Student: The target is an archaeal protein-synthesizing GTPase, with this sequence: MATMLSGSALMDGAMLVIAANETCPQPQTKEHLMALELVGIKKIVIVQNKIDVIPQKEALKHYEQIRSFVKGTIAENAPIIPVSAQKVINMGALVQALDQTIPIPERDPDAEPMMLLARSFDINKPGSSWRDLKGGVIGGSLIRGVLKEGEDIEIRPGRQVQAENRIRWEPIETKITTINAGSKKVAEATPGGLLGIGTKLDPALTKSDALAGQVAGHPGKLPPVWEKARFRVTLMERVVGVSSEMQIEPLKHHEPLMLSVGTAVTVGVVVNTKKDVVEVTLKRPVCAEIGARIAISRQLGGRWRLIGMGVLTE

The starting minibinder has this sequence: MYIDFDSDTITNILILFGRNVKVFVKRKKDGSFIVQFDIKNPDGEEETVFVKLKNKDEFKEFLILLFKFL

Computed backbone of the complex, before any changes:
Amino acid sequence: MATMLSGSALMDGAMLVIAANETCPQPQTKEHLMALELVGIKKIVIVQNKIDVIPQKEALKHYEQIRSFVKGTIAENAPIIPVSAQKVINMGALVQALDQTIPIPERDPDAEPMMLLARSFDINKPGSSWRDLKGGVIGGSLIRGVLKEGEDIEIRPGRQVQAENRIRWEPIETKITTINAGSKKVAEATPGGLLGIGTKLDPALTKSDALAGQVAGHPGKLPPVWEKARFRVTLMERVVGVSSEMQIEPLKHHEPLMLSVGTAVTVGVVVNTKKDVVEVTLKRPVCAEIGARIAISRQLGGRWRLIGMGVLTE
Amino acid sequence: MYIDFDSDTITNILILFGRNVKVFVKRKKDGSFIVQFDIKNPDGEEETVFVKLKNKDEFKEFLILLFKFL
């Protein structure tokens, strides 16, 4: 779940695939729809698969189950395309629906760049000469704007520093030395796909994913860093990933939660709840915009389980 | 994992790991598609696969292949 949320934050649309020979909704279908909402996907095509294994009358009844299930959700107006991959029925119509529903997005090259970091590395081999040392590498995806080789960038929250007998976070500033889009070296990065960015950073700062979950962009232009956060919560009815249905209890004061925001994963401790609004103190600060989607997990049976989502308000 | 479309490679991945697949789509200006799908490896950990598809024809071939496993 956390890995899927980190990668899918970069996508323009999704398919919600539902087998016509199973009742709708299935638990996994509910989980998929929640995941789409958490990542902020607004363009959805519903695929009614396996129509070849049931009579047309039953496929029509199933279609109505789908419509009833998605009513009032982000997928309410999504086209529903009945298909059979086995018999290659309506696959052309599906591609057409995807093309119409998920158009090539217009990208504003003047938008302030924002890159979500999923990885960071030291690419130097052990025992490398100091003359041959390459700077630290950051990996992730650019969600808007353009980054160019040679530009200065800022990374938030940055690094922990001790000042005045306190530990605080200071942004990191560096310069882009190389850009790789997949395996191909490029002079500039645009939104889409995974990027590897070479920098002038000390490799010790990027080693072993030390910057995973952070955000890179032009100096002074990144969203705020939150040490405390307030968000509007929507809890699921049941716990995802357990074989038996388990009701999800309300959030409690002092409760630790695992929170996923973009590629960032941190623990937030609940300090206040009122109606559907929750305040937390974050164990690790996050750089995020107001309106950012938050995946909320609770520890149940020694494992973190998704229980809901949030939208950052403060 | 980032790969170009190759039906044998995708088939082998789906045979081994493709039981709980979530499908996301990115569209690019050159008419290509990037599809993300998540797989569960033998250790129980999820891995993310990104597949680059050159055009609508390759995209259709990929969907036919993928949906046979879903």
């Amino acid at each position: 779940m956390a890995t899927m949320l980190s990668g899918s934050a970069l996508m323009d649309g999704a398919m919600l695939v539902i087998a016509a020979n199973e009742t709708c909704p299935q638990p996994q279908t509910k989980e998929h729809l929640m995941a789409l909402e958490l990542v902020g996907i607004k363009k959805i095509v519903i695929v009614q698969n396996k129509i070849d294994v049931i009579p047309q009358k039953e496929a029509l009844k199933h279609y109505e189950q789908i419509r009833s299930f998605v009513k009032g959700t982000i997928a309410e107006n999504a086209p529903i395309i009945p298909v059979s991959a086995q018999k290659v029925i309506n696959m052309g119509a599906l591609v057409q629906a995807l093309d119409q529903t998920i158009p090539i997005p217009e990208r504003d090259p003047d938008a302030e760049p924002m890159m979500l970091l999923a990885r960071s590395f030291d690419i130097n081999k052990p025992g490398s000469s100091w003359r041959d040392l390459k700077g630290g590498v950051i990996g992730g995806s650019l969600i808007r704007g353009v980054l160019k080789e040679g530009e200065d960038i800022e990374i938030r929250p940055g690094r922990q520093v001790q000042a005045e007998n306190r530990i605080r976070w200071e942004p990191i500033e560096t310069k882009i030395t190389t850009i790789n889009a997949g395996s191909k070296k490029v002079a500039e990065a645009t939104p889409g796909g995974l990027l590897g960015i070479g920098t002038k950073l000390d490799p010790a700062l990027t080693k072993s994913d030390a910057l995973a979950g952070q955000v890179a962009g032009h100096p002074g232009k990144l969203p705020p860093v939150w040490e405390k956060a307030r968000f509007r919560v929507t809890l699921m009815e049941r716990v995802v990933g357990v074989s038996s249905e388990m009701q999800i209890e309300p959030l409690k004061h002092h409760e630790p939660l695992m929170l996923s925001v973009g590629t960032a994963v941190t623990v937030g401790v609940v300090v206040n709840t009122k109606k559907d609004v929750v305040e937390v103190t974050l164990k690790r600060p996050v750089c995020a915009e107001i309106g950012a989607r938050i995946a909320i997990s609770r520890q149940l049976g020694g494992r973190w389980r998704l229980i809901g989502m949030g939208v950052l308000t403060e | 994992m980032y790969i170009d479309f190759d039906s044998d490679t995708i088939t082998n991945i789906l045979i081994l790991f493709g039981r709980n697949v979530k499908v996301f789509v990115k569209r690019k200006k050159d008419g290509s598609f990037i599809v993300q799908f998540d797989i569960k490896n033998p250790d129980g950990e999820e891995e993310t696969v990104f597949v680059k598809l050159k055009n609508k024809d390759e995209f259709k071939e990929f969907l036919i292949l993928l949906f046979k496993f879903l």

Tutor: None of these binders has been made or tested, so every structure and binding effect here is a prediction.

Student: What is the expected affinity change when binder Gln36 goes to Ser?

Tutor: None to speak of. Gln36 lies against target Gly7, Ser8 and Met11 and hydrogen-bonds to the Ser8 backbone. The shorter serine only grazes Met11, which suggests those contacts are dispensable. The starting design remains the parent, the best design so far, on which the next variant is built.

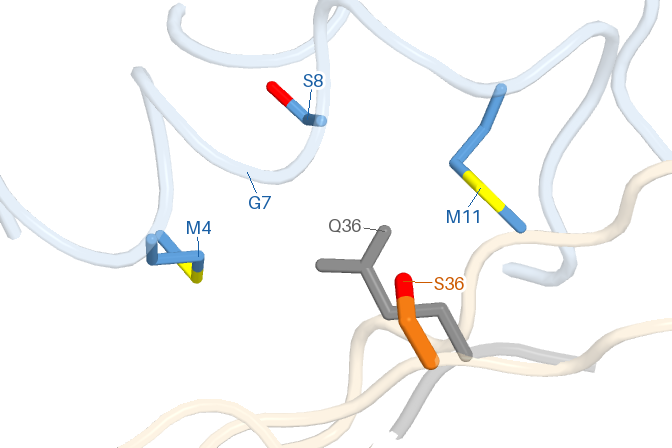
Binder Gln36 to Ser, with the old side chain in gray, the new one in orange, and target Met4, Gly7, Ser8 and Met11 in blue. These views use one predicted model apiece and draw its polar contacts as dashes; a bond that most other predictions lack is treated as absent in the text.

Student: Would Lys26 to Asn hurt how this binder sticks to the target?

Tutor: No, the prediction is no real effect. Lys26 forms a salt bridge with target Asp12 but also sits near the target's positive Arg107. Asparagine gives up both attraction and repulsion, and hydrogen-bonds to the target backbone at Leu10 and Asp12. These changes may roughly cancel, and the parent stays.

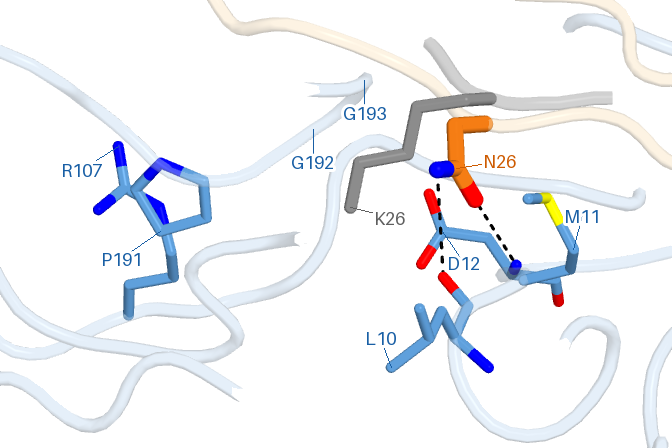
Binder Lys26 to Asn, near target Leu10, Met11, Asp12 and Arg107.

Student: How does a variant with Val23 to Arg, Leu63 to Phe and Lys68 to Arg compare with the parent?

Tutor: It is predicted to underperform badly, and is dropped. In the parent, Val23 and Leu63 both touch target Met15, Leu63 also meets Leu94, and Lys68 rests on target Ala85. A charge or a bulkier ring could disrupt that greasy patch, but the variant cannot be placed reliably, and no single mutation can be blamed.

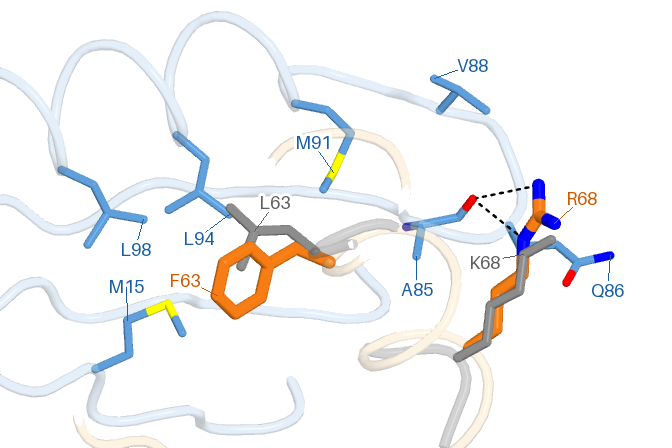
Binder Leu63 to Phe and Lys68 to Arg, with target Met15, Ala85, Met91 and Leu94.

Student: Does the Val25 to Ile variant bind less or more avidly than the parent?

Tutor: About equally, by prediction, so it is not kept. Val25 pairs its backbone with target Asp12 and Gly13. With isoleucine the binder shifts, losing that pairing and the one between its Val23 and target Met15. New contacts, including binder Ile10 against target Ile104, may compensate.

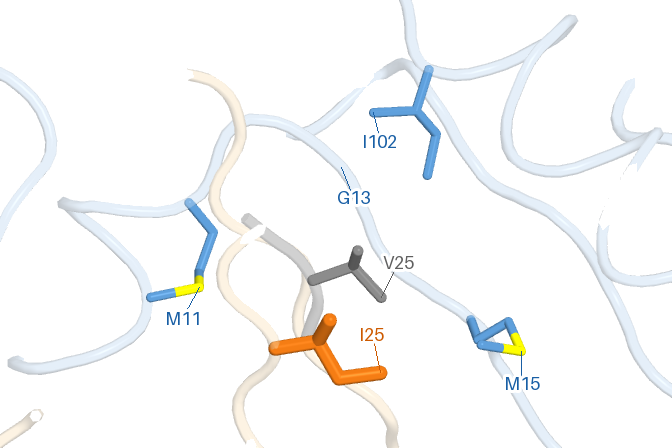
Binder Val25 to Ile, with target Met11, Gly13, Met15 and Ile102.

Student: True or false: Arg27 to Thr, Glu46 to Asp and Ile64 to Asn together would cost the binder some binding.

Tutor: True, the predicted loss is large, and the parent stands. Its Arg27 forms a salt bridge with target Asp99 and hydrogen-bonds to the backbone of Asp99 and Ile102. Glu46 bonds to the backbone of target Met1, and Ile64 covers target Val88 and Met91. Threonine lacks arginine's reach and charge, and asparagine suits a nonpolar surface poorly. Either could matter, though there is no trustworthy pose to check.

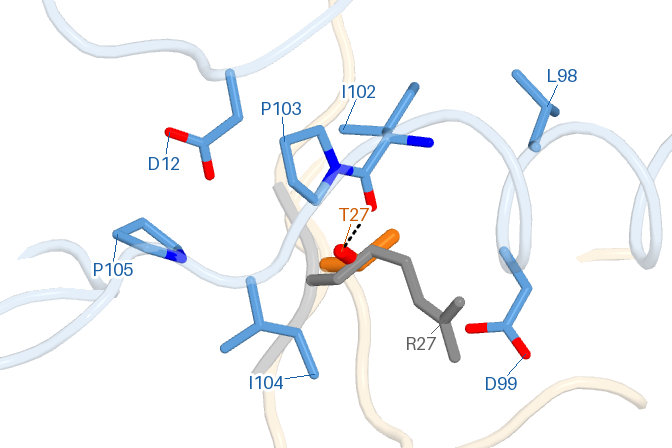
Binder Arg27 to Thr, near target Asp12, Asp99, Ile102 and Ile104.

Student: What affinity change is expected for binder Lys56 to Phe?

Tutor: Essentially none. Phenylalanine touches target Val95 and Asp99, as lysine does, but cannot form the salt bridge to Asp99. The binder also docks differently, so this is an imperfect test of that bridge. Lys56 stays.

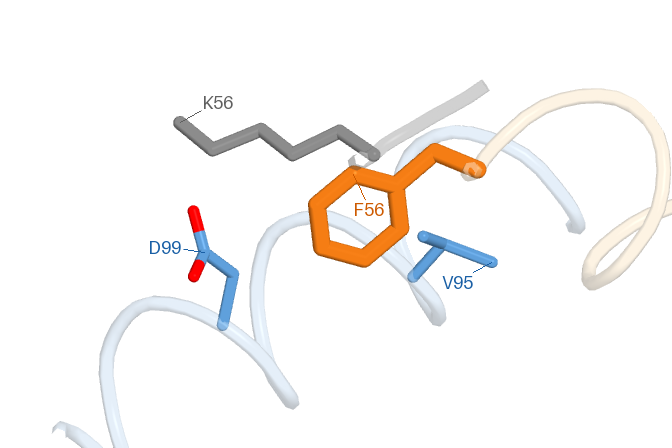
Binder Lys56 to Phe, beside target Val95 and Asp99.

Student: Would Phe24 to Asp, Glu46 to Gly and Ile64 to Val hurt how the binder sticks?

Tutor: Yes, they are predicted to hurt, and none is kept. The parent's Phe24 nestles among target Met4, Met11, Ala14, Leu36 and Ile41, where burying a carboxylate should be costly. That is only an inference, since the variant's placement is uncertain and it also trims the side chains facing target Met1, Val88 and Met91.

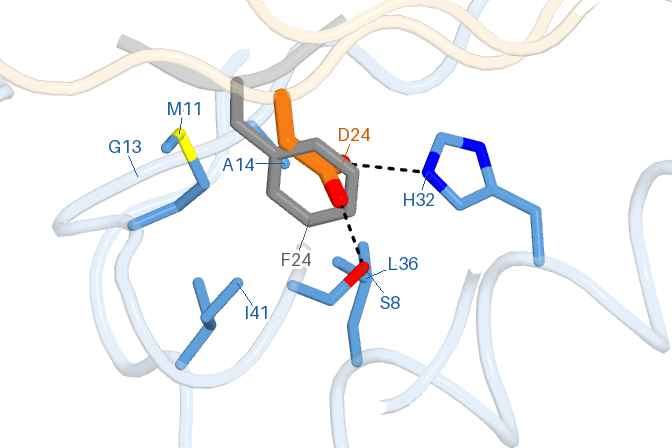
Binder Phe24 to Asp, among target Met11, Ala14, Leu36 and Ile41.

Student: Evaluate binder Val21 to Gly against the parent.

Tutor: It is predicted to outperform the parent, and takes its place. Val21, in a loop, only brushes target His32. Gly21 forms a backbone hydrogen bond with target Val17, extending the strand pairing, and binder Lys22 gains contact with target Ala35. Glycine's flexibility may let the loop settle. The bond alone may not explain the gain, because Val21 also makes it in the Gln36 to Ser variant.

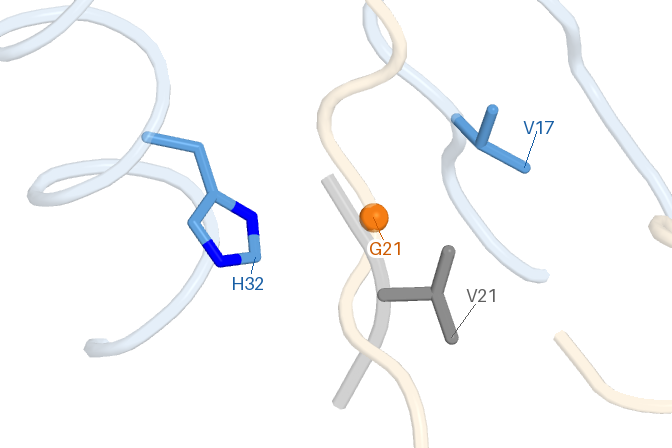
Binder Val21 to Gly, with the old binder laid onto the new pose, near target Val17 and His32.

Student: Does a binder with Gly21 to Leu, Val25 to Tyr and Lys29 to Phe bind less or more avidly?

Tutor: Less avidly, in the prediction, so the parent stays. Leu21 and Tyr25 keep their backbone bonds and add contacts, with target Gln28 and Leu98 respectively, among others. Phe29 removes a positive charge near target Arg107 and reaches Ala181 and Leu195. However, binder Arg27 loses its bond to target Ile102 and its contact with Ile104. The added bulk may unsettle better interactions nearby.

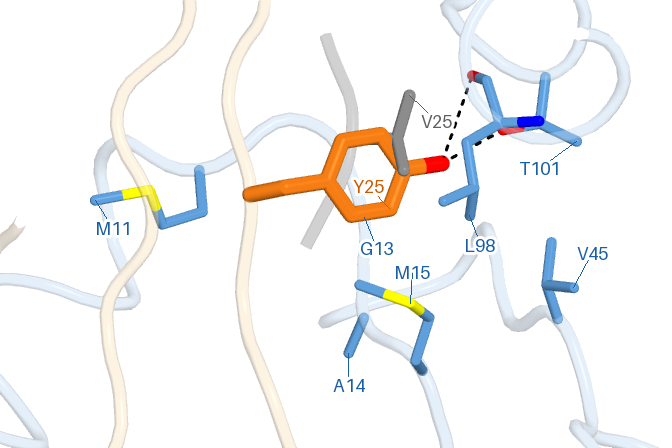
Binder Val25 to Tyr, with target Gly13, Ala14, Leu98 and Thr101.

Student: True or false: Lys22 to Gln, Gln36 to His and Thr48 to Tyr would cost the binder some binding.

Tutor: False; predicted binding is retained, though in a different pose. Lys22 touches target Met4, His32 and Ala35, while glutamine keeps only Met4. His36 loses glutamine's contacts with target Ser8 and Met11, and Tyr48 replaces a marginal contact with nothing steady. These side chains seem to contribute little, and the parent is unchanged.

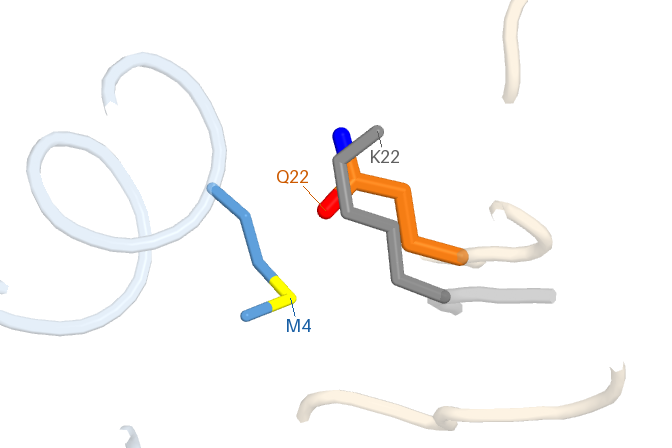
Binder Lys22 to Gln, with the old binder laid onto the new pose, beside target Met4.

Student: What is the expected affinity change for binder Phe17 to Ile, Arg19 to Lys and Phe67 to Leu?

Tutor: A large increase, making this the new parent. Arg19 has no stable contact, whereas Lys19 forms a salt bridge with target Glu22 and touches Gln28. Leu67 keeps phenylalanine's contacts with target Val17, Val47 and Met91 and its backbone bond to Asn49, but lets go of Met15 and Leu94. A smaller aliphatic side chain may fit there more comfortably. Binder position 17 makes no lasting contact either way, and the credit belongs to the three mutations jointly.

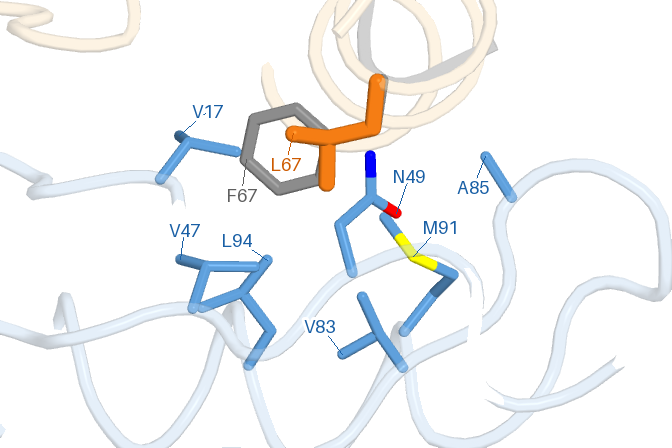
Binder Phe67 to Leu, among target Val17, Val47, Asn49 and Met91.

Student: Would Asn20 to Tyr hurt this binder's grip?

Tutor: Yes, it is predicted to hurt, so Asn20 stays. Both residues merely skim target His32, and the contacts do not explain the loss.

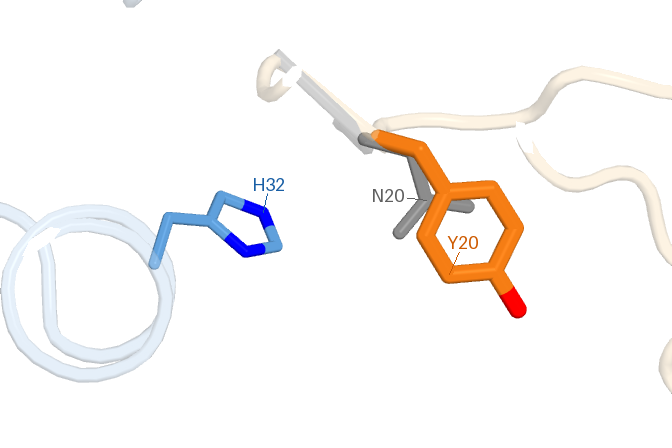
Binder Asn20 to Tyr, beside target His32.

Student: How does binder Lys19 to Gln measure up to the parent?

Tutor: It is predicted to match the parent, which stays. Glutamine still touches target Gln28 but loses the Glu22 salt bridge, while binder Gln36 gains bonds to the target backbone at Met4 and Ser8. The bridge therefore seems inessential, and probably does not account for the earlier large gain by itself.

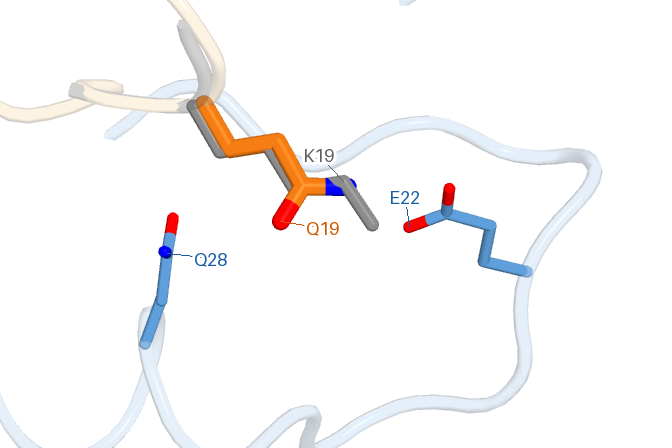
Binder Lys19 to Gln, near target Glu22 and Gln28.

Student: On this parent, does Val25 to Ile give less or more avid binding?

Tutor: More avid binding is predicted, and the variant becomes the parent. Ile25 keeps the backbone pairing with target Asp12 and Gly13 and the contact with Ile102, and now also reaches Met15 and Leu98. Its extra carbon plausibly fills nonpolar space. In the starting design the same mutation shifts the pose with no benefit, so its value appears to depend on the surrounding sequence.

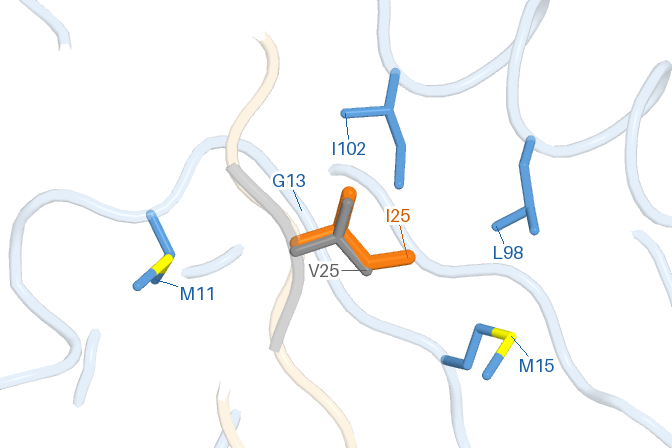
Binder Val25 to Ile, with target Gly13, Met15, Leu98 and Ile102.

Student: True or false: Ile3 to Phe, Gly21 to Asn and Leu67 to Phe would cost the binder some binding.

Tutor: True, a loss is predicted, and the variant is set aside. Binder position 3 has no steady contact before or after. Asn21 keeps the pairing with target Val17 and adds hydrogen bonds to Thr29 and His32, while Phe67 adds target Met15, Val83 and Leu94. Yet binder Phe24 loses target Val39, Ile25 loses target Leu98, and Lys26 loses its bridge to target Asp12. The larger residues may nudge the strand out of its best fit, though their effects cannot be separated.

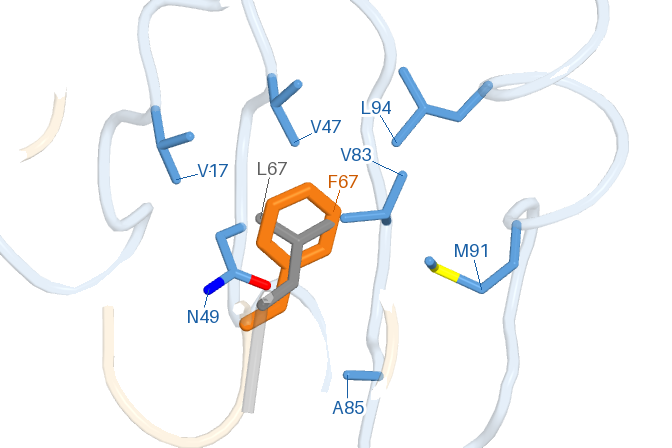
Binder Leu67 to Phe, among target Val17, Val47, Val83, Met91 and Leu94.

Student: Which design comes out best overall?

Tutor: The one carrying Phe17 to Ile, Arg19 to Lys, Val21 to Gly, Val25 to Ile and Phe67 to Leu. It is predicted to bind far better than the start, with a confidently modelled interface. Its sequence is: MYIDFDSDTITNILILIGKNGKVFIKRKKDGSFIVQFDIKNPDGEEETVFVKLKNKDEFKEFLILLLKFL

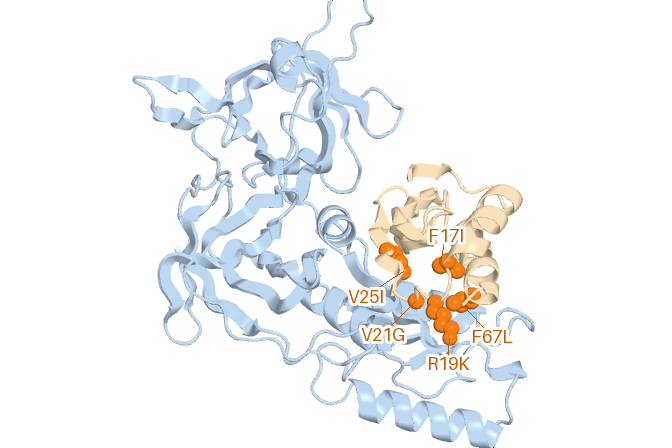
The whole final complex, with the target in pale blue, the binder in pale orange, and side chains that differ from the start as orange spheres.

Student: So what does this target want from a binder?

Tutor: The predictions favor a strand whose backbone pairs with target Asp12, Gly13, Met15 and Val17, entered through a glycine at binder position 21. Along it, they favor a compact nonpolar residue at 23, phenylalanine at 24 in the hydrophobic pocket, isoleucine at 25 toward target Leu98 and Ile102, and arginine at 27 reaching target Asp99. Alongside, a helix covers the nonpolar surface around target Met91 with binder Phe59, Leu63, Ile64 and Leu67.

Binder positions 19, 22, 26, 36, 48 and 56 tolerate the substitutions tried. The predictions disfavor tyrosine at 20. On the weaker evidence of combined mutations, they also disfavor charges at 23 or 24, short polar residues at 27 or 64, larger residues at 21, and aromatic rings at 25, 63 or 67. Extra contacts appear most useful when they leave the strand's existing interactions intact.